Researcher: The starting design is an 86-residue minibinder against an HPr domain-containing protein from Collinsella.

Target sequence: MITISHVILSPQGLHARPIAQLCRCALDHASAIAVATRGNEADARDMVALMGLDARAGDELIITVEGPDEEPCAAAVRELCATAL

Starting binder: SDEQIARDAYEMNVAFLMAIRGIKRARRAYRRSRRLLKRLRREARAGDSPYARRLARELKILLEALDEAFAQVIREKRARGESDDD

Co-folded model of the target and the binder:
Amino acid sequence: MITISHVILSPQGLHARPIAQLCRCALDHASAIAVATRGNEADARDMVALMGLDARAGDELIITVEGPDEEPCAAAVRELCATAL
Amino acid sequence: SDEQIARDAYEMNVAFLMAIRGIKRARRAYRRSRRLLKRLRREARAGDSPYARRLARELKILLEALDEAFAQVIREKRARGESDDD
């Protein structure tokens, strides 16, 4: 299991575009991706649940990646966080 | 763009709902998702910031894409012979 901590820098927060990118990442890997913030958690394969986190600039995301391909999966998540969040 | 958001939302919701075995379970997930989006949109529309307005617009797009995705999923599952326990 790999745990990633990221503070959202984008002024738009966790909005539809980065959510779609994260969901695509989850669909492309065998690992499970969970995104947590402010006491709520969502499976990254569920775009609507990610939207429901209502994460904003300055919120800390705790992202857990666990599975047979967790290392390349987590690398992709880190890249997405750095470029879109 | 709003158009890209709609396409992504449609495709992702189709993928999510198609992964659920059975029409009945997919409908339950759809209903749960739809209620969540409606609540979030209602809350965003109560706001008066540029953030709240953009969020409300995106949520409307997501809601419409979810409805279209569910309709397509039902058609595909029926075409494949999936039982909804019907």
């Amino acid at each position: 299991m790999i745990t990633i901590s990221h503070v959202i820098l984008s002024p738009q927060g966790l909005h539809a575009r980065p959510i779609a990118q994260l969901c695509r990442c989850a669909l492309d890997h065998a690992s499970a991706i969970a995104v947590a913030t402010r006491g709520n958690e969502a499976d990254a394969r569920d775009m609507v649940a990610l939207m429901g986190l209502d994460a904003r600039a300055g919120d800390e995301l705790i992202i857990t990646v666990e599975g047979p391909d967790e290392e390349p999966c987590a690398a992709a998540v880190r890249e997405l966080c750095a470029t879109a969040l | 763009s709003d158009e890209q958001i709609a396409r992504d939302a449609y495709e992702m919701n189709v993928a999510f709902l198609m992964a659920i075995r059975g029409i009945k379970r997919a409908r339950r997930a759809y209903r749960r998702s739809r209620r969540l989006l409606k609540r979030l949109r209602r809350e965003a529309r109560a706001g008066d910031s540029p953030y709240a307005r953009r969020l409300a617009r995106e949520l409307k797009i997501l809601l419409e894409a979810l409805d279209e995705a569910f309709a397509q999923v039902i058609r595909e599952k029926r075409a494949r012979g999936e039982s909804d326990d019907d």

How does the binder sit?

Modeller: All structures and binding effects here are computed, not measured. Three binder helices meet the target. On helix 1, Ala9 and Met12 lie against target Met47, with Met12 also reaching target Cys23 and Arg24. Helix 2 covers target Val48, Met51 and Gly52. On helix 3, Leu59 and Leu62 rest on target Met51, while Tyr51 hydrogen-bonds to target Asp54 and Glu58 to the backbone of target Ala16. This design is our first reference, meaning the best so far.

Researcher: The first trial swaps binder Asn13 to Leu and Glu64 to Lys. What happens?

Modeller: Predicted affinity rises, and both swaps enter the reference. Position 13, on helix 1, only grazes target Val48 before and after, and position 64, on helix 3, has no stable target contact either way. The contacts don't explain the gain.

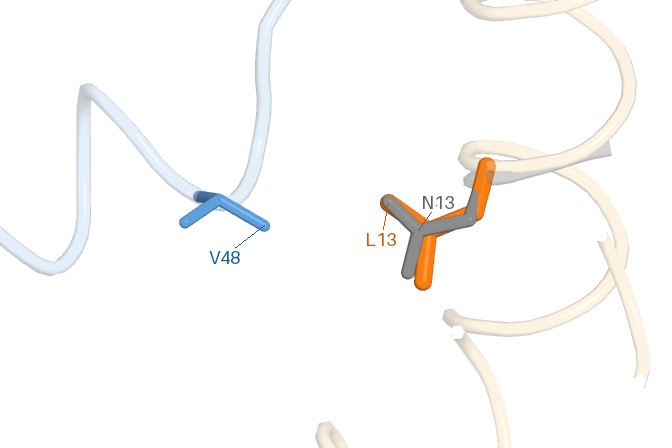
Binder Asn13 to Leu beside target Val48, with the old side chain gray, the new one orange and the target blue. Throughout, dashed lines are the polar contacts of just the one model drawn; the text goes by what most predictions agree on, which may be fewer bonds.

Researcher: What about Ser1 to Asp with Tyr51 to Phe?

Modeller: Predicted affinity falls, so neither stays. Asp1, at the binder's tip, gains a salt bridge to target Arg17. But Phe51 lacks the hydroxyl that bonded to target Asp54, loses target Arg56 and only skims target Gln12. Those losses may outweigh the new bridge.

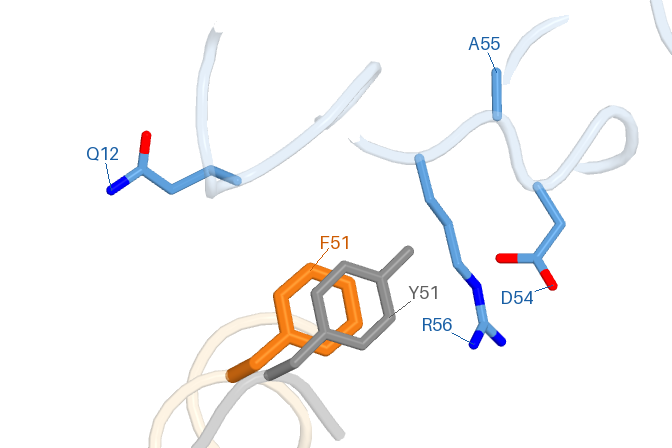
Binder Tyr51 to Phe, with target Gln12, Asp54 and Arg56.

Researcher: And Met12 to Gly with Leu40 to Ala?

Modeller: Predicted affinity falls sharply, and the reference stands. Met12 covered target Cys23 and Arg24, and Leu40, on helix 2, covered target Met51 and Gly52. The variant cannot be placed reliably, so its contacts are unknown. Removing two large side chains probably strips away packing, and glycine may also loosen helix 1.

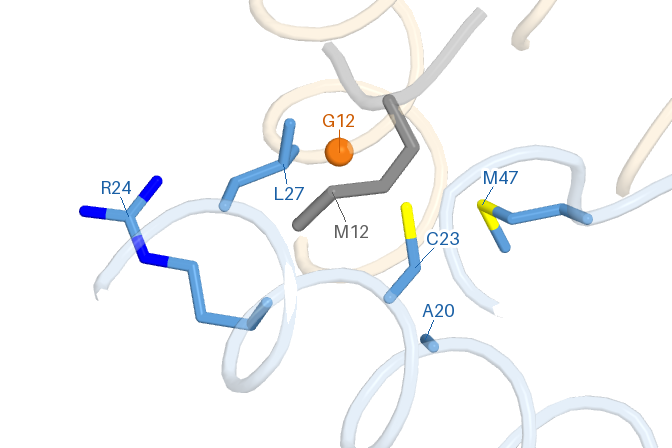
Binder Met12 to Gly, with target Cys23, Arg24 and Met47.

Researcher: How do Ala9 to Val and Tyr51 to Arg fare?

Modeller: There is a large fall in predicted affinity, and both are dropped. Val9 keeps alanine's contact with target Met47. Arg51 gives up tyrosine's packing and hydrogen bond and brings a positive charge near target Arg56, so repulsion may contribute. Binder Ile5 also leaves target Ala16.

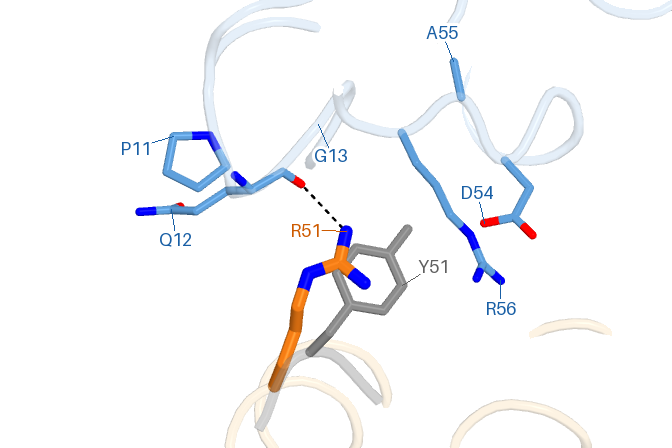
Binder Tyr51 to Arg, with target Gln12, Asp54 and Arg56.

Researcher: Next come Ala29 to Arg and Leu40 to Met, both on helix 2.

Modeller: Predicted affinity rises, making this the reference. Arg29 forms a salt bridge with target Asp46, where alanine had no lasting contact. Met40 lies on target Met51 and Gly52 as leucine did, though its flexible, unbranched chain may fit them better. Binder Phe16 also gains contact with target Arg45. Either swap could be responsible.

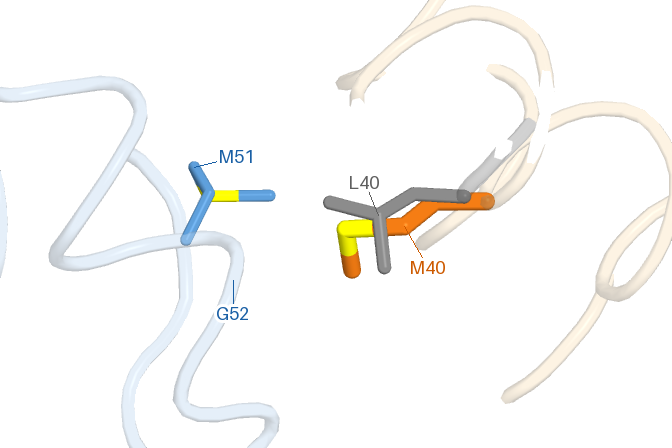
Binder Leu40 to Met, with target Met51 and Gly52.

Researcher: What do Phe16 to Met and Glu58 to Asp do?

Modeller: Predicted affinity falls steeply, so the reference is unchanged. On helix 1, Met16 keeps the ring's contact with target Asp46 but loses target Arg45. Asp58 still touches target Ala16, but loses the backbone hydrogen bond and the contact with target His15. Aspartate has the same charge, yet is probably too short.

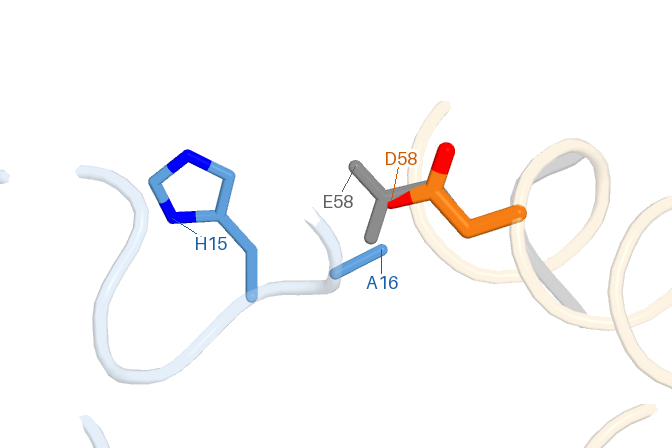
Binder Glu58 to Asp, with target His15 and Ala16.

Researcher: And Leu55 to Tyr with Leu59 to His, on helix 3?

Modeller: The pair brings a fall in predicted affinity and is set aside. Leu55 only brushed the target, whereas Tyr55 hydrogen-bonds to target Asp54 and the backbone of target Met51. His59 still rests on that methionine, but burying a polar ring in place of leucine may cost more than the new bonds return.

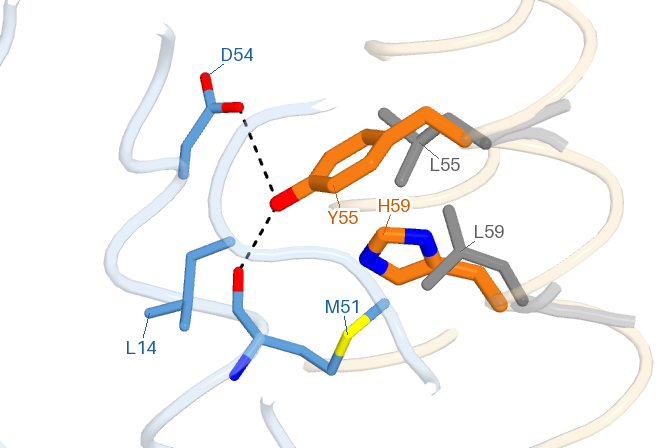
Binder Leu55 to Tyr and Leu59 to His, with target Leu14, Met51 and Asp54.

Researcher: What follows from Ala9 to Gly and Met40 to Phe?

Modeller: Predicted affinity falls a long way, and neither is kept. Gly9 nearly loses target Met47, while Phe40 keeps target Gly52 but loses target Met51. A few contacts appear elsewhere, but poorer packing on both target methionines plausibly matters more.

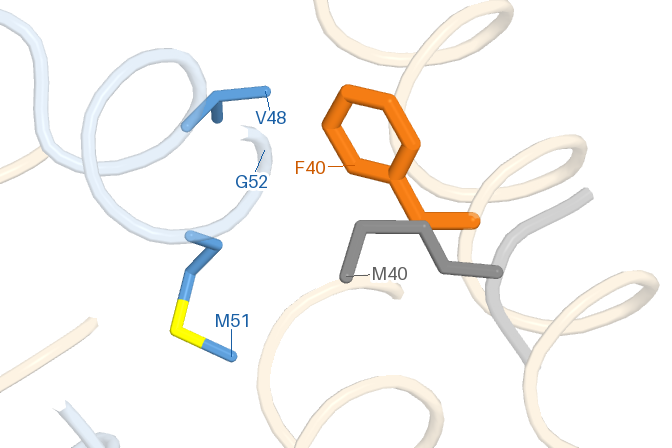
Binder Met40 to Phe, with target Val48, Met51 and Gly52.

Researcher: How about Leu13 to Phe with Met40 to Leu?

Modeller: Predicted affinity falls heavily, leaving the reference in place. Phe13 packs against target Met47 and Val48, which leucine hardly reached, and Leu40 retains target Met51 and Gly52. Binder Phe16 loses target Arg45, but the contacts don't readily account for so large a fall.

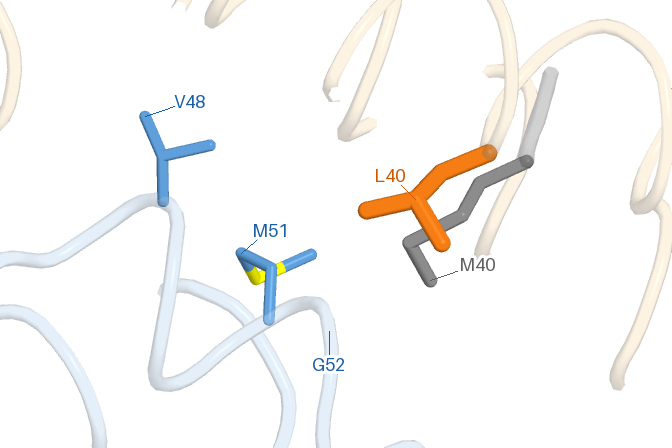
Binder Met40 to Leu, with target Val48, Met51 and Gly52.

Researcher: And Phe16 to His with Met40 to Gln?

Modeller: Here predicted affinity falls, and both are discarded. His16 holds target Asp46 but not target Arg45. Gln40 trades packing on target Met51 and Gly52 for a hydrogen bond to that methionine's backbone. This patch may prefer a nonpolar cover to an amide.

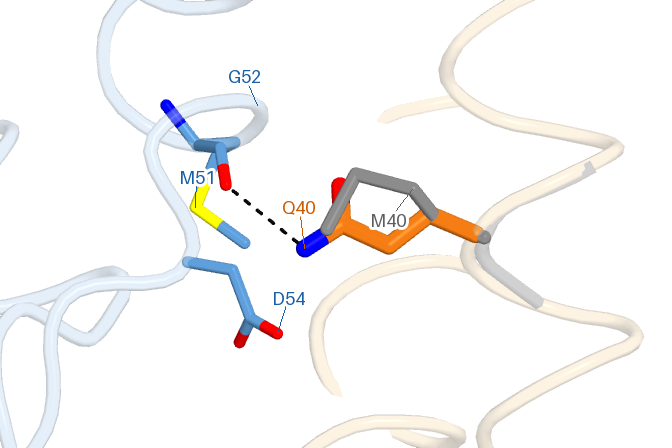
Binder Met40 to Gln, with target Met51, Gly52 and Asp54.

Researcher: What happens with Met12 to Phe and Leu55 to Arg?

Modeller: Predicted affinity rises, and both join the reference. Phe12 keeps methionine's contacts with target Ala20, Cys23, Arg24 and Leu27 and adds target Met47. Where Leu55 made only glancing contact, Arg55 forms a salt bridge with target Asp54 and hydrogen-bonds to the backbone of target Met51. Broader packing and complementary charge could both help, though their shares can't be separated.

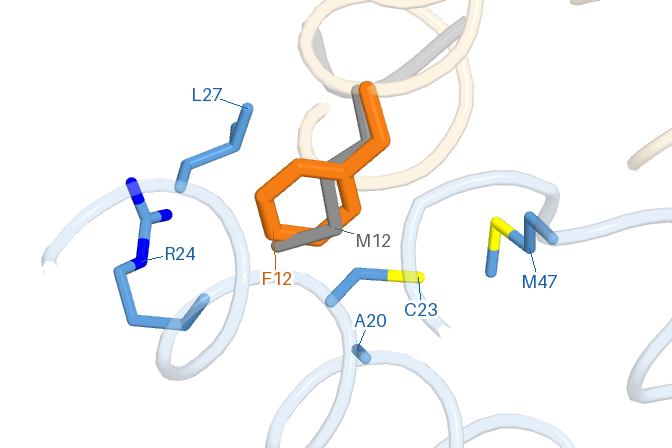
Binder Met12 to Phe, with target Ala20, Cys23, Arg24, Leu27 and Met47.

Researcher: Then binder Arg54 to His with Arg55 to Tyr?

Modeller: A steep fall in predicted affinity rules these out. On helix 3, the shorter His54 scarcely reaches target Gln12 and His15, where arginine lay. Tyr55 keeps the backbone bond to target Met51 but loses the salt bridge. Binder Tyr51 also parts from target Asp54 and Arg56, suggesting that the surrounding polar network is disturbed.

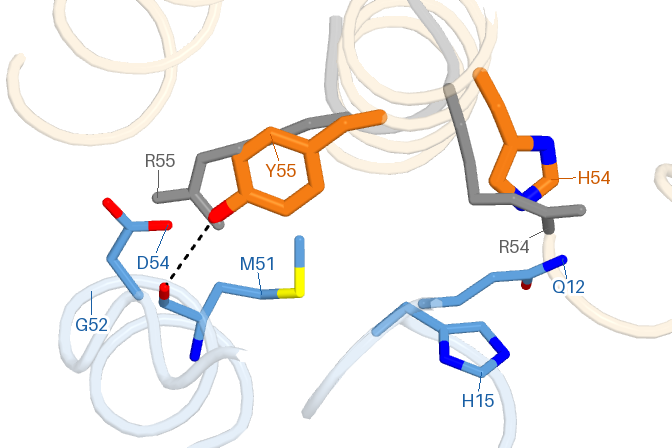
Binder Arg54 to His and Arg55 to Tyr, with target Gln12, His15, Met51 and Asp54.

Researcher: What about Tyr51 to Glu and Glu58 to Met?

Modeller: Predicted affinity falls far below the reference, which stays. Glu51 has no stable contact to replace tyrosine's hold on target Asp54 and Arg56. Met58 touches target Ala16 but lacks the carboxylate that bonded to its backbone, and binder Arg55 loses its backbone bond too. Losing several anchors together is a likely cause.

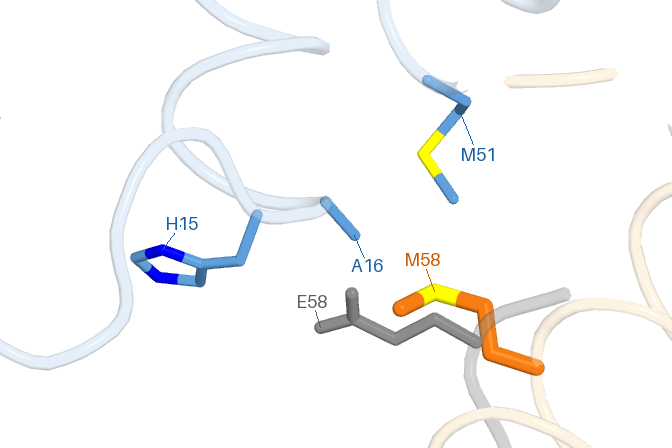
Binder Glu58 to Met, with target His15, Ala16 and Met51.

Researcher: And Phe12 to Asn with Arg55 to Met?

Modeller: Predicted affinity holds about level, so the reference is retained. Asn12 still contacts target Cys23, Leu27 and Met47, and hydrogen-bonds to target Arg24 and the backbone of target Ala20. Met55 replaces arginine's polar bonds with packing on target Met51. New interactions may offset the lost ones.

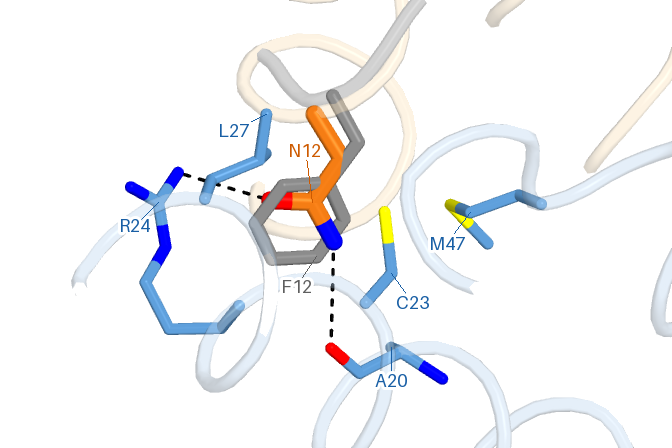
Binder Phe12 to Asn, with target Ala20, Cys23, Arg24, Leu27 and Met47.

Researcher: How do Ala9 to Phe and Leu13 to Phe compare?

Modeller: Predicted affinity falls, and neither carries forward. Phe9 extends beyond target Met47 to target Ala16, Ile19 and Ala20, and Phe13 sits more fully on target Met47 and Val48. However, binder Ala15, Ser33 and Leu62 each lose a contact. Two added rings may wedge other parts of the interface apart.

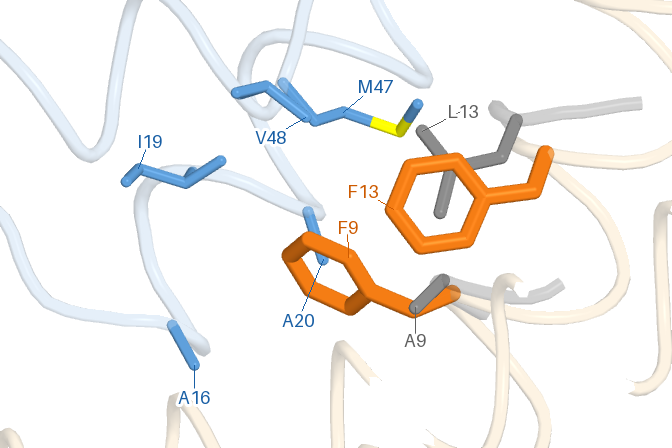
Binder Ala9 to Phe and Leu13 to Phe, with target Ala16, Ile19, Ala20, Met47 and Val48.

Researcher: What about Arg29 to Glu with Leu62 to Met?

Modeller: Predicted affinity is essentially unchanged, and the reference remains. Arg29 only grazes target Asp46 by now, and Glu29 puts a like charge near it. Met62 keeps leucine's contacts with target Met47 and Met51 and adds target Val48. The effects may cancel, or both may be small.

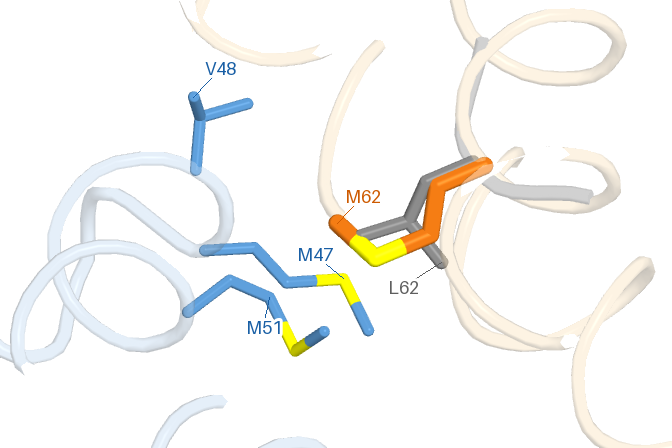
Binder Leu62 to Met, with target Met47, Val48 and Met51.

Researcher: Which design is best overall?

Modeller: The one carrying Met12 to Phe, Asn13 to Leu, Ala29 to Arg, Leu40 to Met, Leu55 to Arg and Glu64 to Lys. Its predicted affinity is far above the start's, and its interface is modelled with confidence.

Final binder: SDEQIARDAYEFLVAFLMAIRGIKRARRRYRRSRRLLKRMRREARAGDSPYARRRARELKILLKALDEAFAQVIREKRARGESDDD

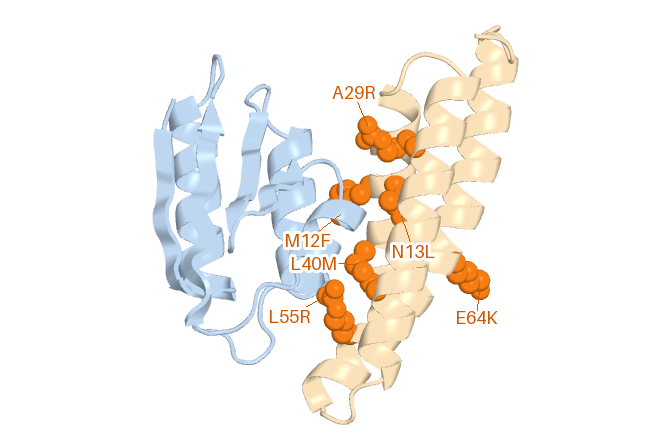
The final complex, with the target pale blue, the binder pale orange and side chains changed from the start as orange spheres.

Researcher: So what does this target want from a binder?

Modeller: The swaps came in pairs, so single-position lessons are inferences. The predictions favor nonpolar cover for target Met47, Val48 and Met51, with a small Ala9, a flexible Met40 and leucines at binder positions 37, 59 and 62. Binder Phe12 spans the patch around target Cys23, and Phe16 rests on target Asp46.

Around that core, they favor binder Glu58 reaching the backbone of target Ala16, binder Tyr51 and Arg55 engaging target Asp54, and binder Arg54 lying along target Gln12 and His15. There is some latitude, since binder Asn12 with Met55 does about as well, as does Glu29 with Met62.

They disfavor glycine at binder position 9 or 12, added rings at 9, 13, 40 or 55, polar replacements at 40 or 59, and any swap that gives up the hydrogen bonds of Tyr51 or Glu58.